# Nanobody variants against a Desulfovibrionaceae DUF2958 protein

The surface covered by the nanobody on this DUF2958 domain-containing protein spanned aromatic-rich strands, neighboring helices, and loops with both polar and hydrophobic residues. Every structure and binding effect here was computed, not measured.

Target: MTTKSKGLVPRMPRLYETEDTPADEKLIWAHFFFGDSHWYAAEFDGKDTFFGYAVLNGDMMNSEWGYFSLAELTELKVGPFVVCVEDGWRVREFKEVMSERHGGGWNG

Starting nanobody: EVQLVESGGGVVQPGGSLRLSCAASGFIFSSSAMYWYRQAAGIERELIAAINDDGYIDYVDSVKGRFTISRDNSENTMYLQMNSLRAEDTGLYYCARLRPRGGGIMRISDIEHSWGQGTLVTVSS

The predicted pose of the binder on its target:
Amino acid sequence: MTTKSKGLVPRMPRLYETEDTPADEKLIWAHFFFGDSHWYAAEFDGKDTFFGYAVLNGDMMNSEWGYFSLAELTELKVGPFVVCVEDGWRVREFKEVMSERHGGGWNG
Amino acid sequence: EVQLVESGGGVVQPGGSLRLSCAASGFIFSSSAMYWYRQAAGIERELIAAINDDGYIDYVDSVKGRFTISRDNSENTMYLQMNSLRAEDTGLYYCARLRPRGGGIMRISDIEHSWGQGTLVTVSS
């Protein structure tokens, strides 16, 4: 999980820095995924904790905003397969990401 | 109920090819990542290929360049094209669906597997 810290990925807002921004307008700075599970990061504490949107097991009905751990993502393995960071990610608003990747349905 | 049915296994000579199919039902196939595993006699199942809902594909090194995973969401079917087969590829091939579980939405503590019954591939001269 090193690509987000290279000079190619701008620094993500710290936790609560976007609290006054509506959820659908928050910028998404990184996309982590494992199979049909997806974590879209909007804020990071600089150490371990992201705030963002998670879709587990392709289950959009139960997808939600919340906090997730860098350490826990890096520990997730099935055989040789690990959580991936999407290469070439374009920072854009949450609503655009959800429309492009999941057909526009999300929980606010 | 989730059902996964593999087919296409058989006996081939080294260097030969086979195409495996996995017919799926009981879940929304197009939103699910799907996996191929194989199991040789006396060892545990090993994950060899994955394809996710966005079309991301990955392989273990031992099959990369020789095997191609694909899916047809309109037919609820995943495929594994196996070329340049070797004796060490002999085994029972399973398709699988993996579901992280436990720990709530943001924490995964275990992985639940749904398996087919497998299709046998034998590579021998």

Numbering ran sequentially along each chain, without an antibody scheme. All substitutions were made in the nanobody, each time in the best design so far, called the parent.

## Design 1

Isoleucine went in place of Ser31 (CDR1) and leucine in place of Gly104 (CDR3). The starting parent had no reliable pose, so its contacts were unknown. I read the prediction as a loss for binding. The variant's placement was also uncertain, leaving the loss unexplained.

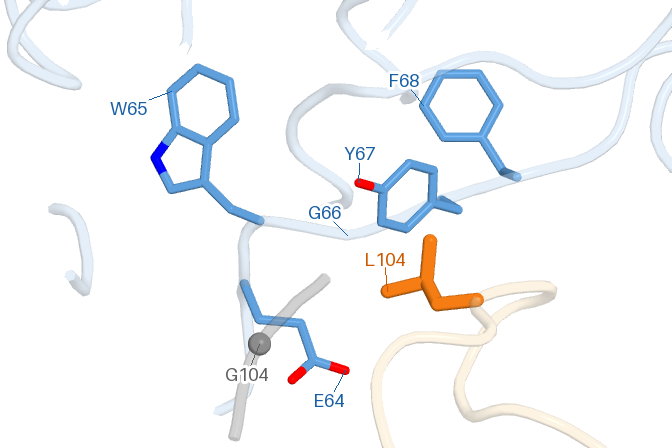
Leucine in place of Gly104 near target Trp65 and Tyr67, parent overlaid on the new pose (old side chain gray, new orange, target blue). In every panel, a dashed line is a polar contact in that particular model; the description keeps to bonds found in a majority of the models.

## Design 2

Isoleucine went in place of Tyr56 (CDR2), with phenylalanine in place of Leu98 and serine in place of Pro100 (CDR3), all without known contacts. The computed result was lower affinity. Neither structure was dependable enough to suggest why.

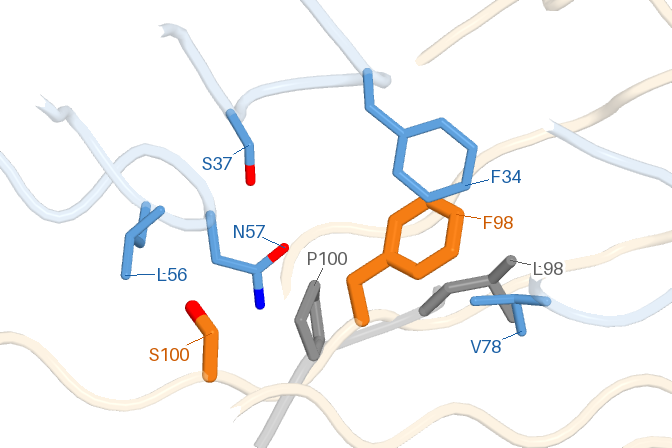
Phenylalanine and serine in place of Leu98 and Pro100, near target Phe34, Asn57 and Val78.

## Design 3

CDR3 took proline in place of Met106 and threonine in place of Ile108, whose partners were likewise unknown. Predicted affinity rose sharply, and this became the parent.

A well-defined pose appeared, with Pro106 against target Phe34 and Thr108 hydrogen-bonded to the backbone of target Lys77. Proline may have stiffened the loop while the hydroxyl anchored it, though their contributions could not be separated.

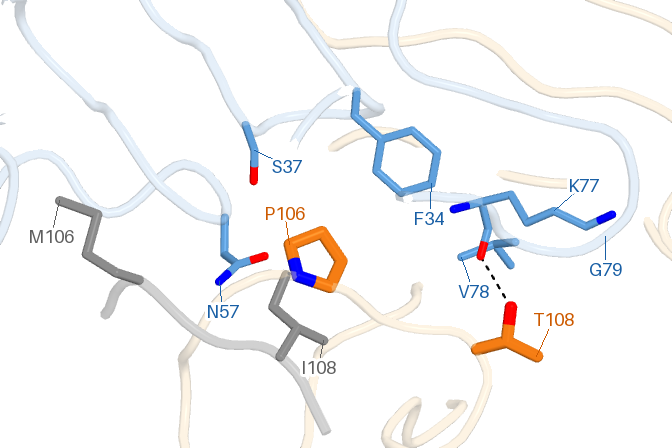
Proline and threonine in place of Met106 and Ile108, near target Phe34 and Lys77, parent overlaid on the new pose.

## Design 4

Arginine went in place of Ser32, a CDR1 residue that grazed target Asp36. Modelled binding was much weaker. The pose became uncertain despite the prospect of pairing opposite charges, perhaps because the broad guanidinium group fitted poorly.

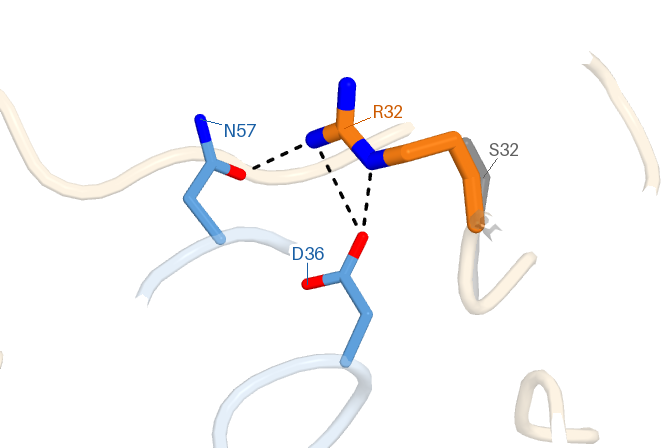
Arginine in place of Ser32, near target Asp36 and Asn57.

## Design 5

Asparagine went in place of Asp54 (CDR2), which formed a salt bridge with target Arg101 near the like-charged target Glu86. Threonine replaced Ile105 and serine replaced Pro106, which lay against target Leu76 and Phe34, respectively. Computed engagement was greatly reduced.

Asn54 only skimmed target His31, His38 and Arg101, Thr105 met target Phe68, and Ser106 brushed target Glu72. Losing hydrophobic packing, the charge pair, or both could have been responsible.

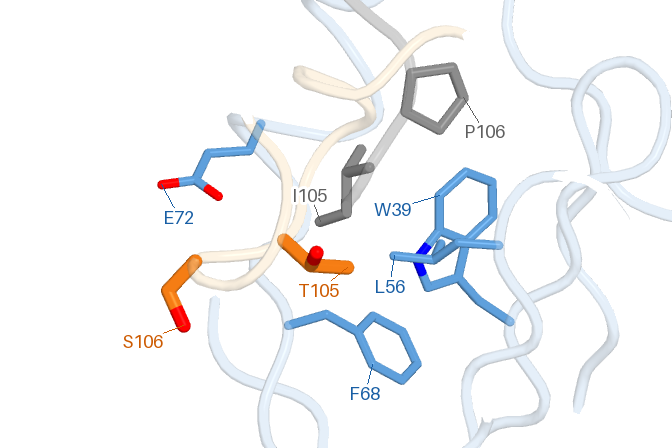
Threonine and serine in place of Ile105 and Pro106, near target Phe68 and Glu72, parent overlaid on the new pose.

## Design 6

CDR2 took leucine in place of Asp53, glutamine in place of Asp54 and phenylalanine in place of Tyr59. Asp53 had touched target Asp36 and hydrogen-bonded to target His38, Asp54 had paired with target Arg101, and Tyr59 had grazed target Phe81. The set was predicted to reduce affinity severely. No reliable pose remained, possibly because those polar links were disrupted.

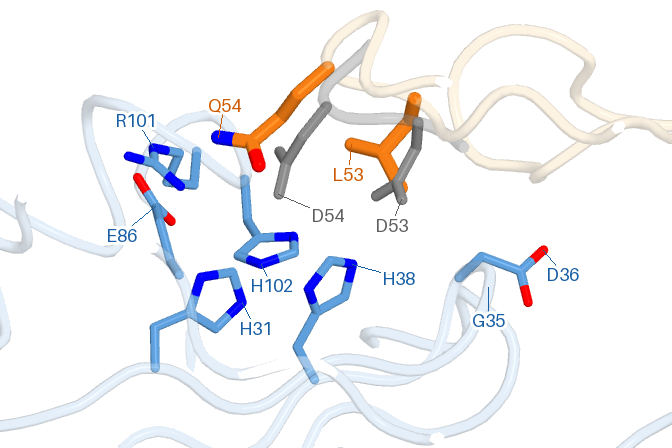
Leucine and glutamine in place of Asp53 and Asp54, overlaid on the parent's pose near target His38 and Arg101.

## Design 7

Tyrosine alone went in place of Asp53, the partner of target His38. As I saw it, the prediction was a heavy loss for binding. The pose again became uncertain, suggesting that a bulky ring could not stand in for the compact carboxylate.

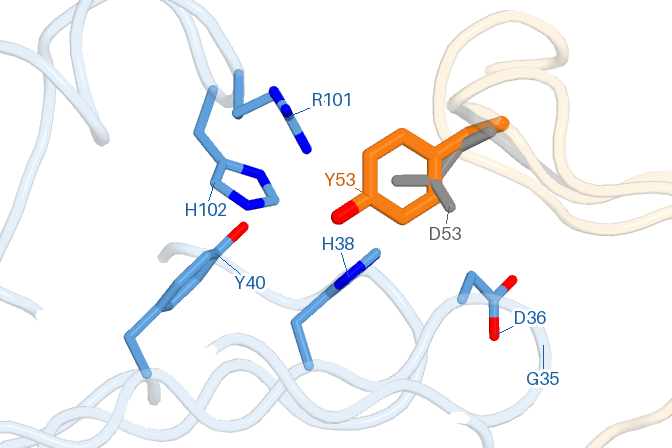
Tyrosine in place of Asp53, overlaid on the parent's pose near target Asp36 and His38.

## Design 8

Isoleucine went in place of Pro100, which rested against target Asn57. My read of the model was a gain in affinity, and this became the parent.

Ile100 made a backbone hydrogen bond to target Asn57, plausibly using the amide hydrogen that proline lacks. Binder Leu98 gained packing against target Val78, and binder Pro106 against target Leu73 and Leu76. Binder Asp54 lost its salt bridge, which therefore seemed dispensable.

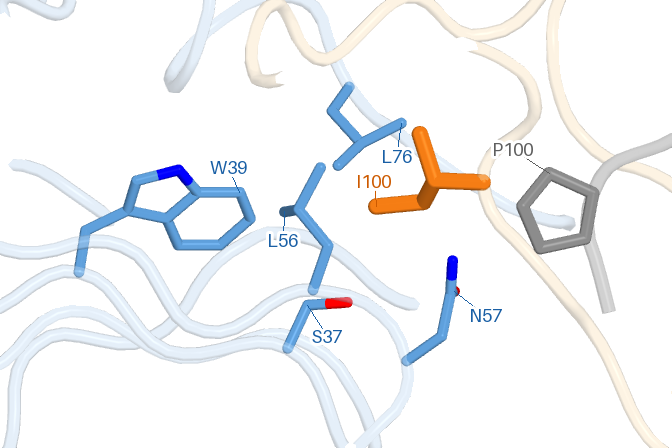
Isoleucine in place of Pro100, near target Trp39 and Asn57.

## Design 9

Threonine went in place of Ile100, whose backbone bonded to target Asn57. Predicted affinity went down.

Thr100 kept that bond and added another to the same residue, and binder Asp54 regained its salt bridge. However, CDR3 lost contacts from Pro106, Thr108 and Ile111 to target Leu73, Glu75 and Leu76, respectively. A hydrophobic side chain here probably seated the loop better.

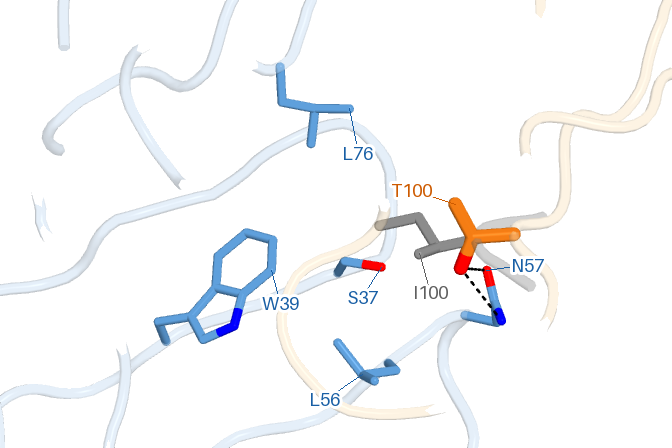
Threonine in place of Ile100, near target Trp39 and Asn57.

## Design 10

Proline went in place of Ala33 (CDR1), which lay against target Gly35 and Asp36, its backbone hydrogen-bonded to the latter. Histidine replaced Tyr56, which touched target Phe33 and Cys84, and aspartate replaced Leu98, which touched target Val78. Modelled binding was far weaker.

No dependable pose emerged. Proline may have broken the backbone bond, and aspartate would have brought charge to a nonpolar contact.

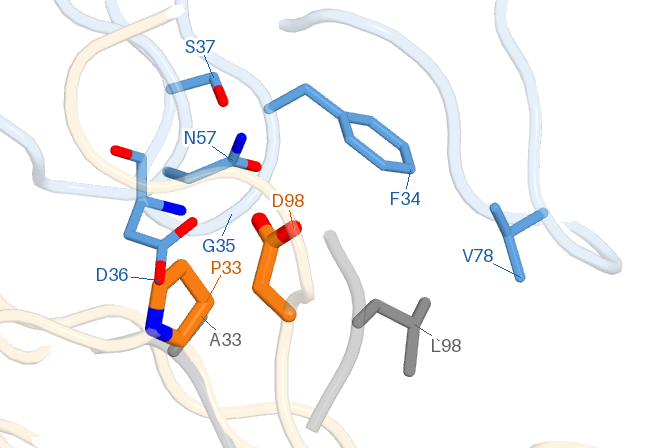
Aspartate and proline in place of Leu98 and Ala33, overlaid on the parent's pose near target Asp36 and Val78.

## Design 11

Lysine went in place of Ser32, beside target Asp36, and asparagine in place of Tyr56, against target Phe33 and Cys84. Computed engagement fell relative to the parent.

Lys32 reached target Asn57, while Asn56 retained only target Phe33. I suspected the missing aromatic ring, although neither substitution was tested alone.

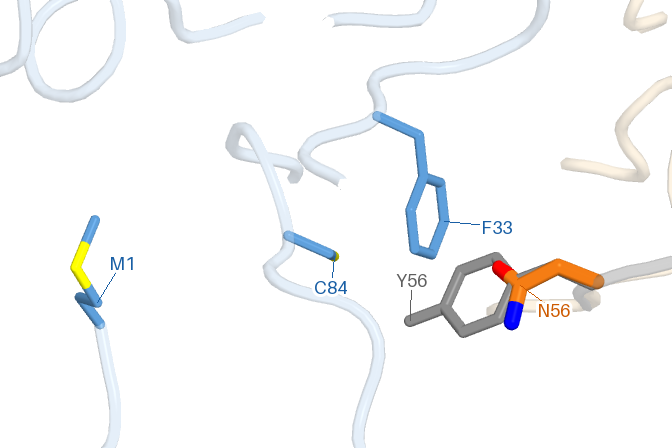
Asparagine in place of Tyr56, near target Phe33 and Cys84.

## Design 12

Aspartate went in place of Ala33, arginine in place of Ile100 and tyrosine in place of Arg107 (CDR3). The first two had bonded to target Asp36 and Asn57, while Arg107 had brushed target Leu76. Together they were predicted to cut affinity drastically.

The pose became unreliable. Repulsion from target Asp36 and crowding by the arginine were both plausible causes.

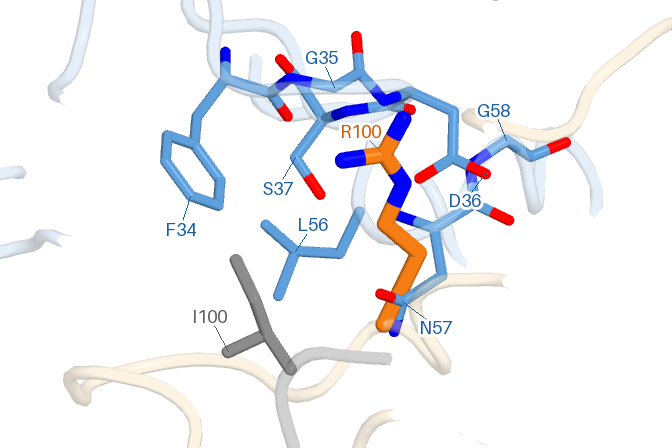
Arginine in place of Ile100, overlaid on the parent's pose near target Leu56 and Asn57.

## Design 13

Isoleucine went in place of Leu98 and glutamate in place of Arg99, CDR3 neighbors touching target Val78 and Asn57, respectively. To me, the prediction was a non-event for binding, and the parent stayed.

Ile98 made only glancing contacts, but Glu99 still lay against target Asn57, suggesting that its charge mattered little. New contacts, including a hydrogen bond from binder Arg97 to the target Asn57 backbone, may have offset looser packing.

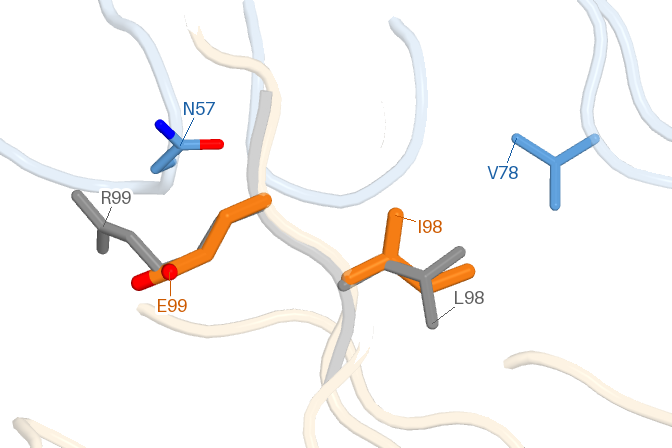
Isoleucine and glutamate in place of Leu98 and Arg99, near target Asn57 and Val78.

## Design 14

Phenylalanine went in place of Ile111 (CDR3), which touched target Leu76 and Val78. I read no real difference in predicted affinity, and the parent was kept.

The ring additionally reached target Phe34, but binder Thr108 lost its hydrogen bonds to the target backbone at Glu75 and Lys77, perhaps an even trade.

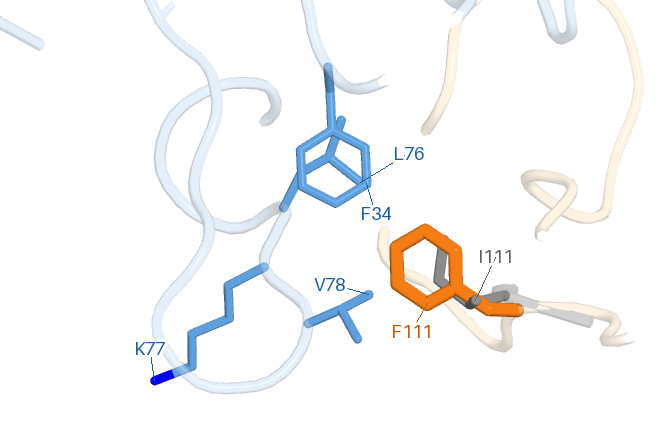
Phenylalanine in place of Ile111, near target Phe34, Leu76 and Val78.

## Design 15

Phenylalanine went in place of Tyr56, which rested on target Phe33 and Cys84. Predicted affinity stayed about the same, leaving the parent unchanged. Both contacts persisted, so the hydroxyl appeared unnecessary.

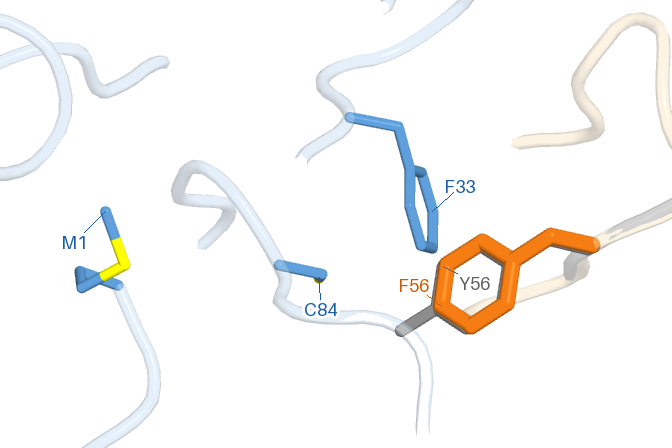
Phenylalanine in place of Tyr56, near target Phe33 and Cys84.

## Design 16

Leucine went in place of Ala33, against target Gly35 and Asp36, and phenylalanine in place of Tyr59, which skimmed target Phe81. Computed binding was much weaker.

Leu33 met target Phe34, Gly35 and Phe81 but lacked the backbone bond, and Phe59 had no consistent partner. The pose shifted, creating other hydrogen bonds but pulling framework Leu47 off target Val78 and Phe81 and breaking binder Asn52's bond to target Gly35. Leucine may have been too large, though it was not tested alone.

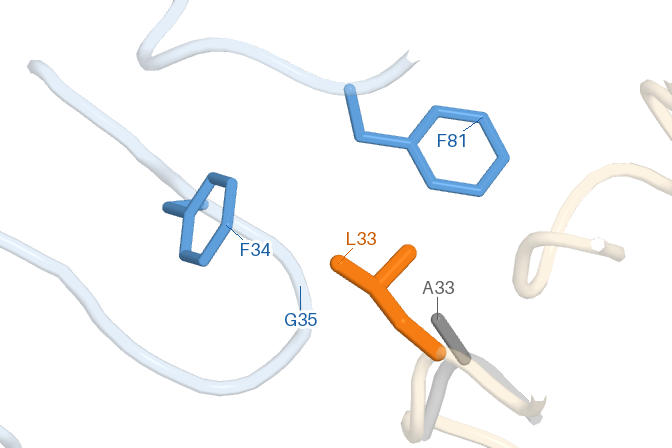
Leucine in place of Ala33, near target Phe34, Gly35 and Phe81, parent overlaid on the new pose.

## Design 17

Lysine went in place of Ser32, glutamine in place of Asp58 (CDR2) and leucine in place of Pro106. Ser32 had grazed target Asp36, Asp58 had touched target Phe81, and Pro106 had met target Trp39, Leu73 and Leu76. Predicted engagement improved, and all three were carried forward.

Lys32 made only light contacts, Gln58 stayed on target Phe81, and Leu106 lay against target Trp39, Glu72 and Leu73. Binder Val60 gained target Phe81, while binder Thr108 lost its hydrogen bonds and took over packing against target Leu76 from binder Ile111. Removing charge beside an aromatic ring or enlarging a hydrophobic side chain may have helped.

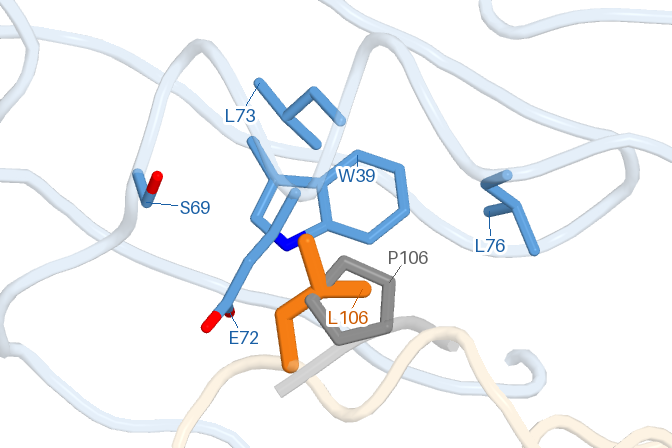
Leucine in place of Pro106, near target Trp39, Glu72 and Leu73.

## What the predictions favored

Design 17 was the best overall, with predicted binding far above the start. It carried Lys32, Gln58, Ile100, Leu106 and Thr108.

Final nanobody: EVQLVESGGGVVQPGGSLRLSCAASGFIFSSKAMYWYRQAAGIERELIAAINDDGYIQYVDSVKGRFTISRDNSENTMYLQMNSLRAEDTGLYYCARLRIRGGGILRTSDIEHSWGQGTLVTVSS

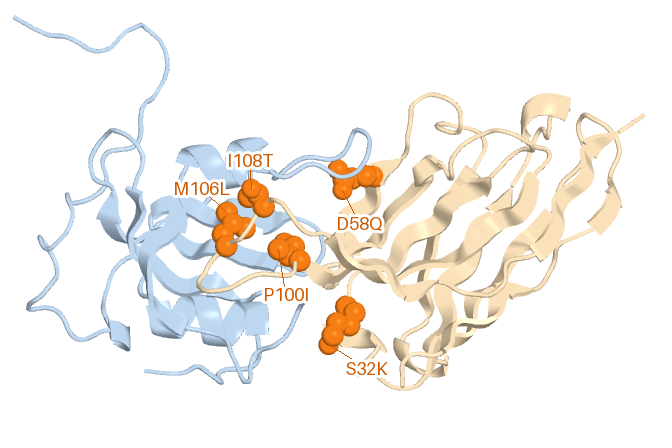
The final complex, target pale blue and binder pale orange, with side chains differing from the start as orange spheres.

At target Gly35, Asp36 and His38, the predictions favored compact hydrogen-bonding partners: binder Ala33, Asn52 and Asp53. Binder position 100 did best with a hydrophobic side chain near target Trp39 and a backbone free to bond to target Asn57.

Much of the remaining interface was nonpolar. Binder Leu98, Ile105, Leu106, Thr108 and Ile111 covered the target patch around Phe68, Leu73, Leu76 and Val78. Uncharged binder Leu47, Ala50, Gln58 and Val60 surrounded target Phe81, and either tyrosine or phenylalanine at binder position 56 suited target Phe33 and Cys84.

The predictions disfavored arginine at binder position 32, tyrosine at 53 and threonine at 100. Less conclusively, combined substitutions argued against replacing Ala33, putting charge at 98, or placing small polar residues at 56, 105 and 106.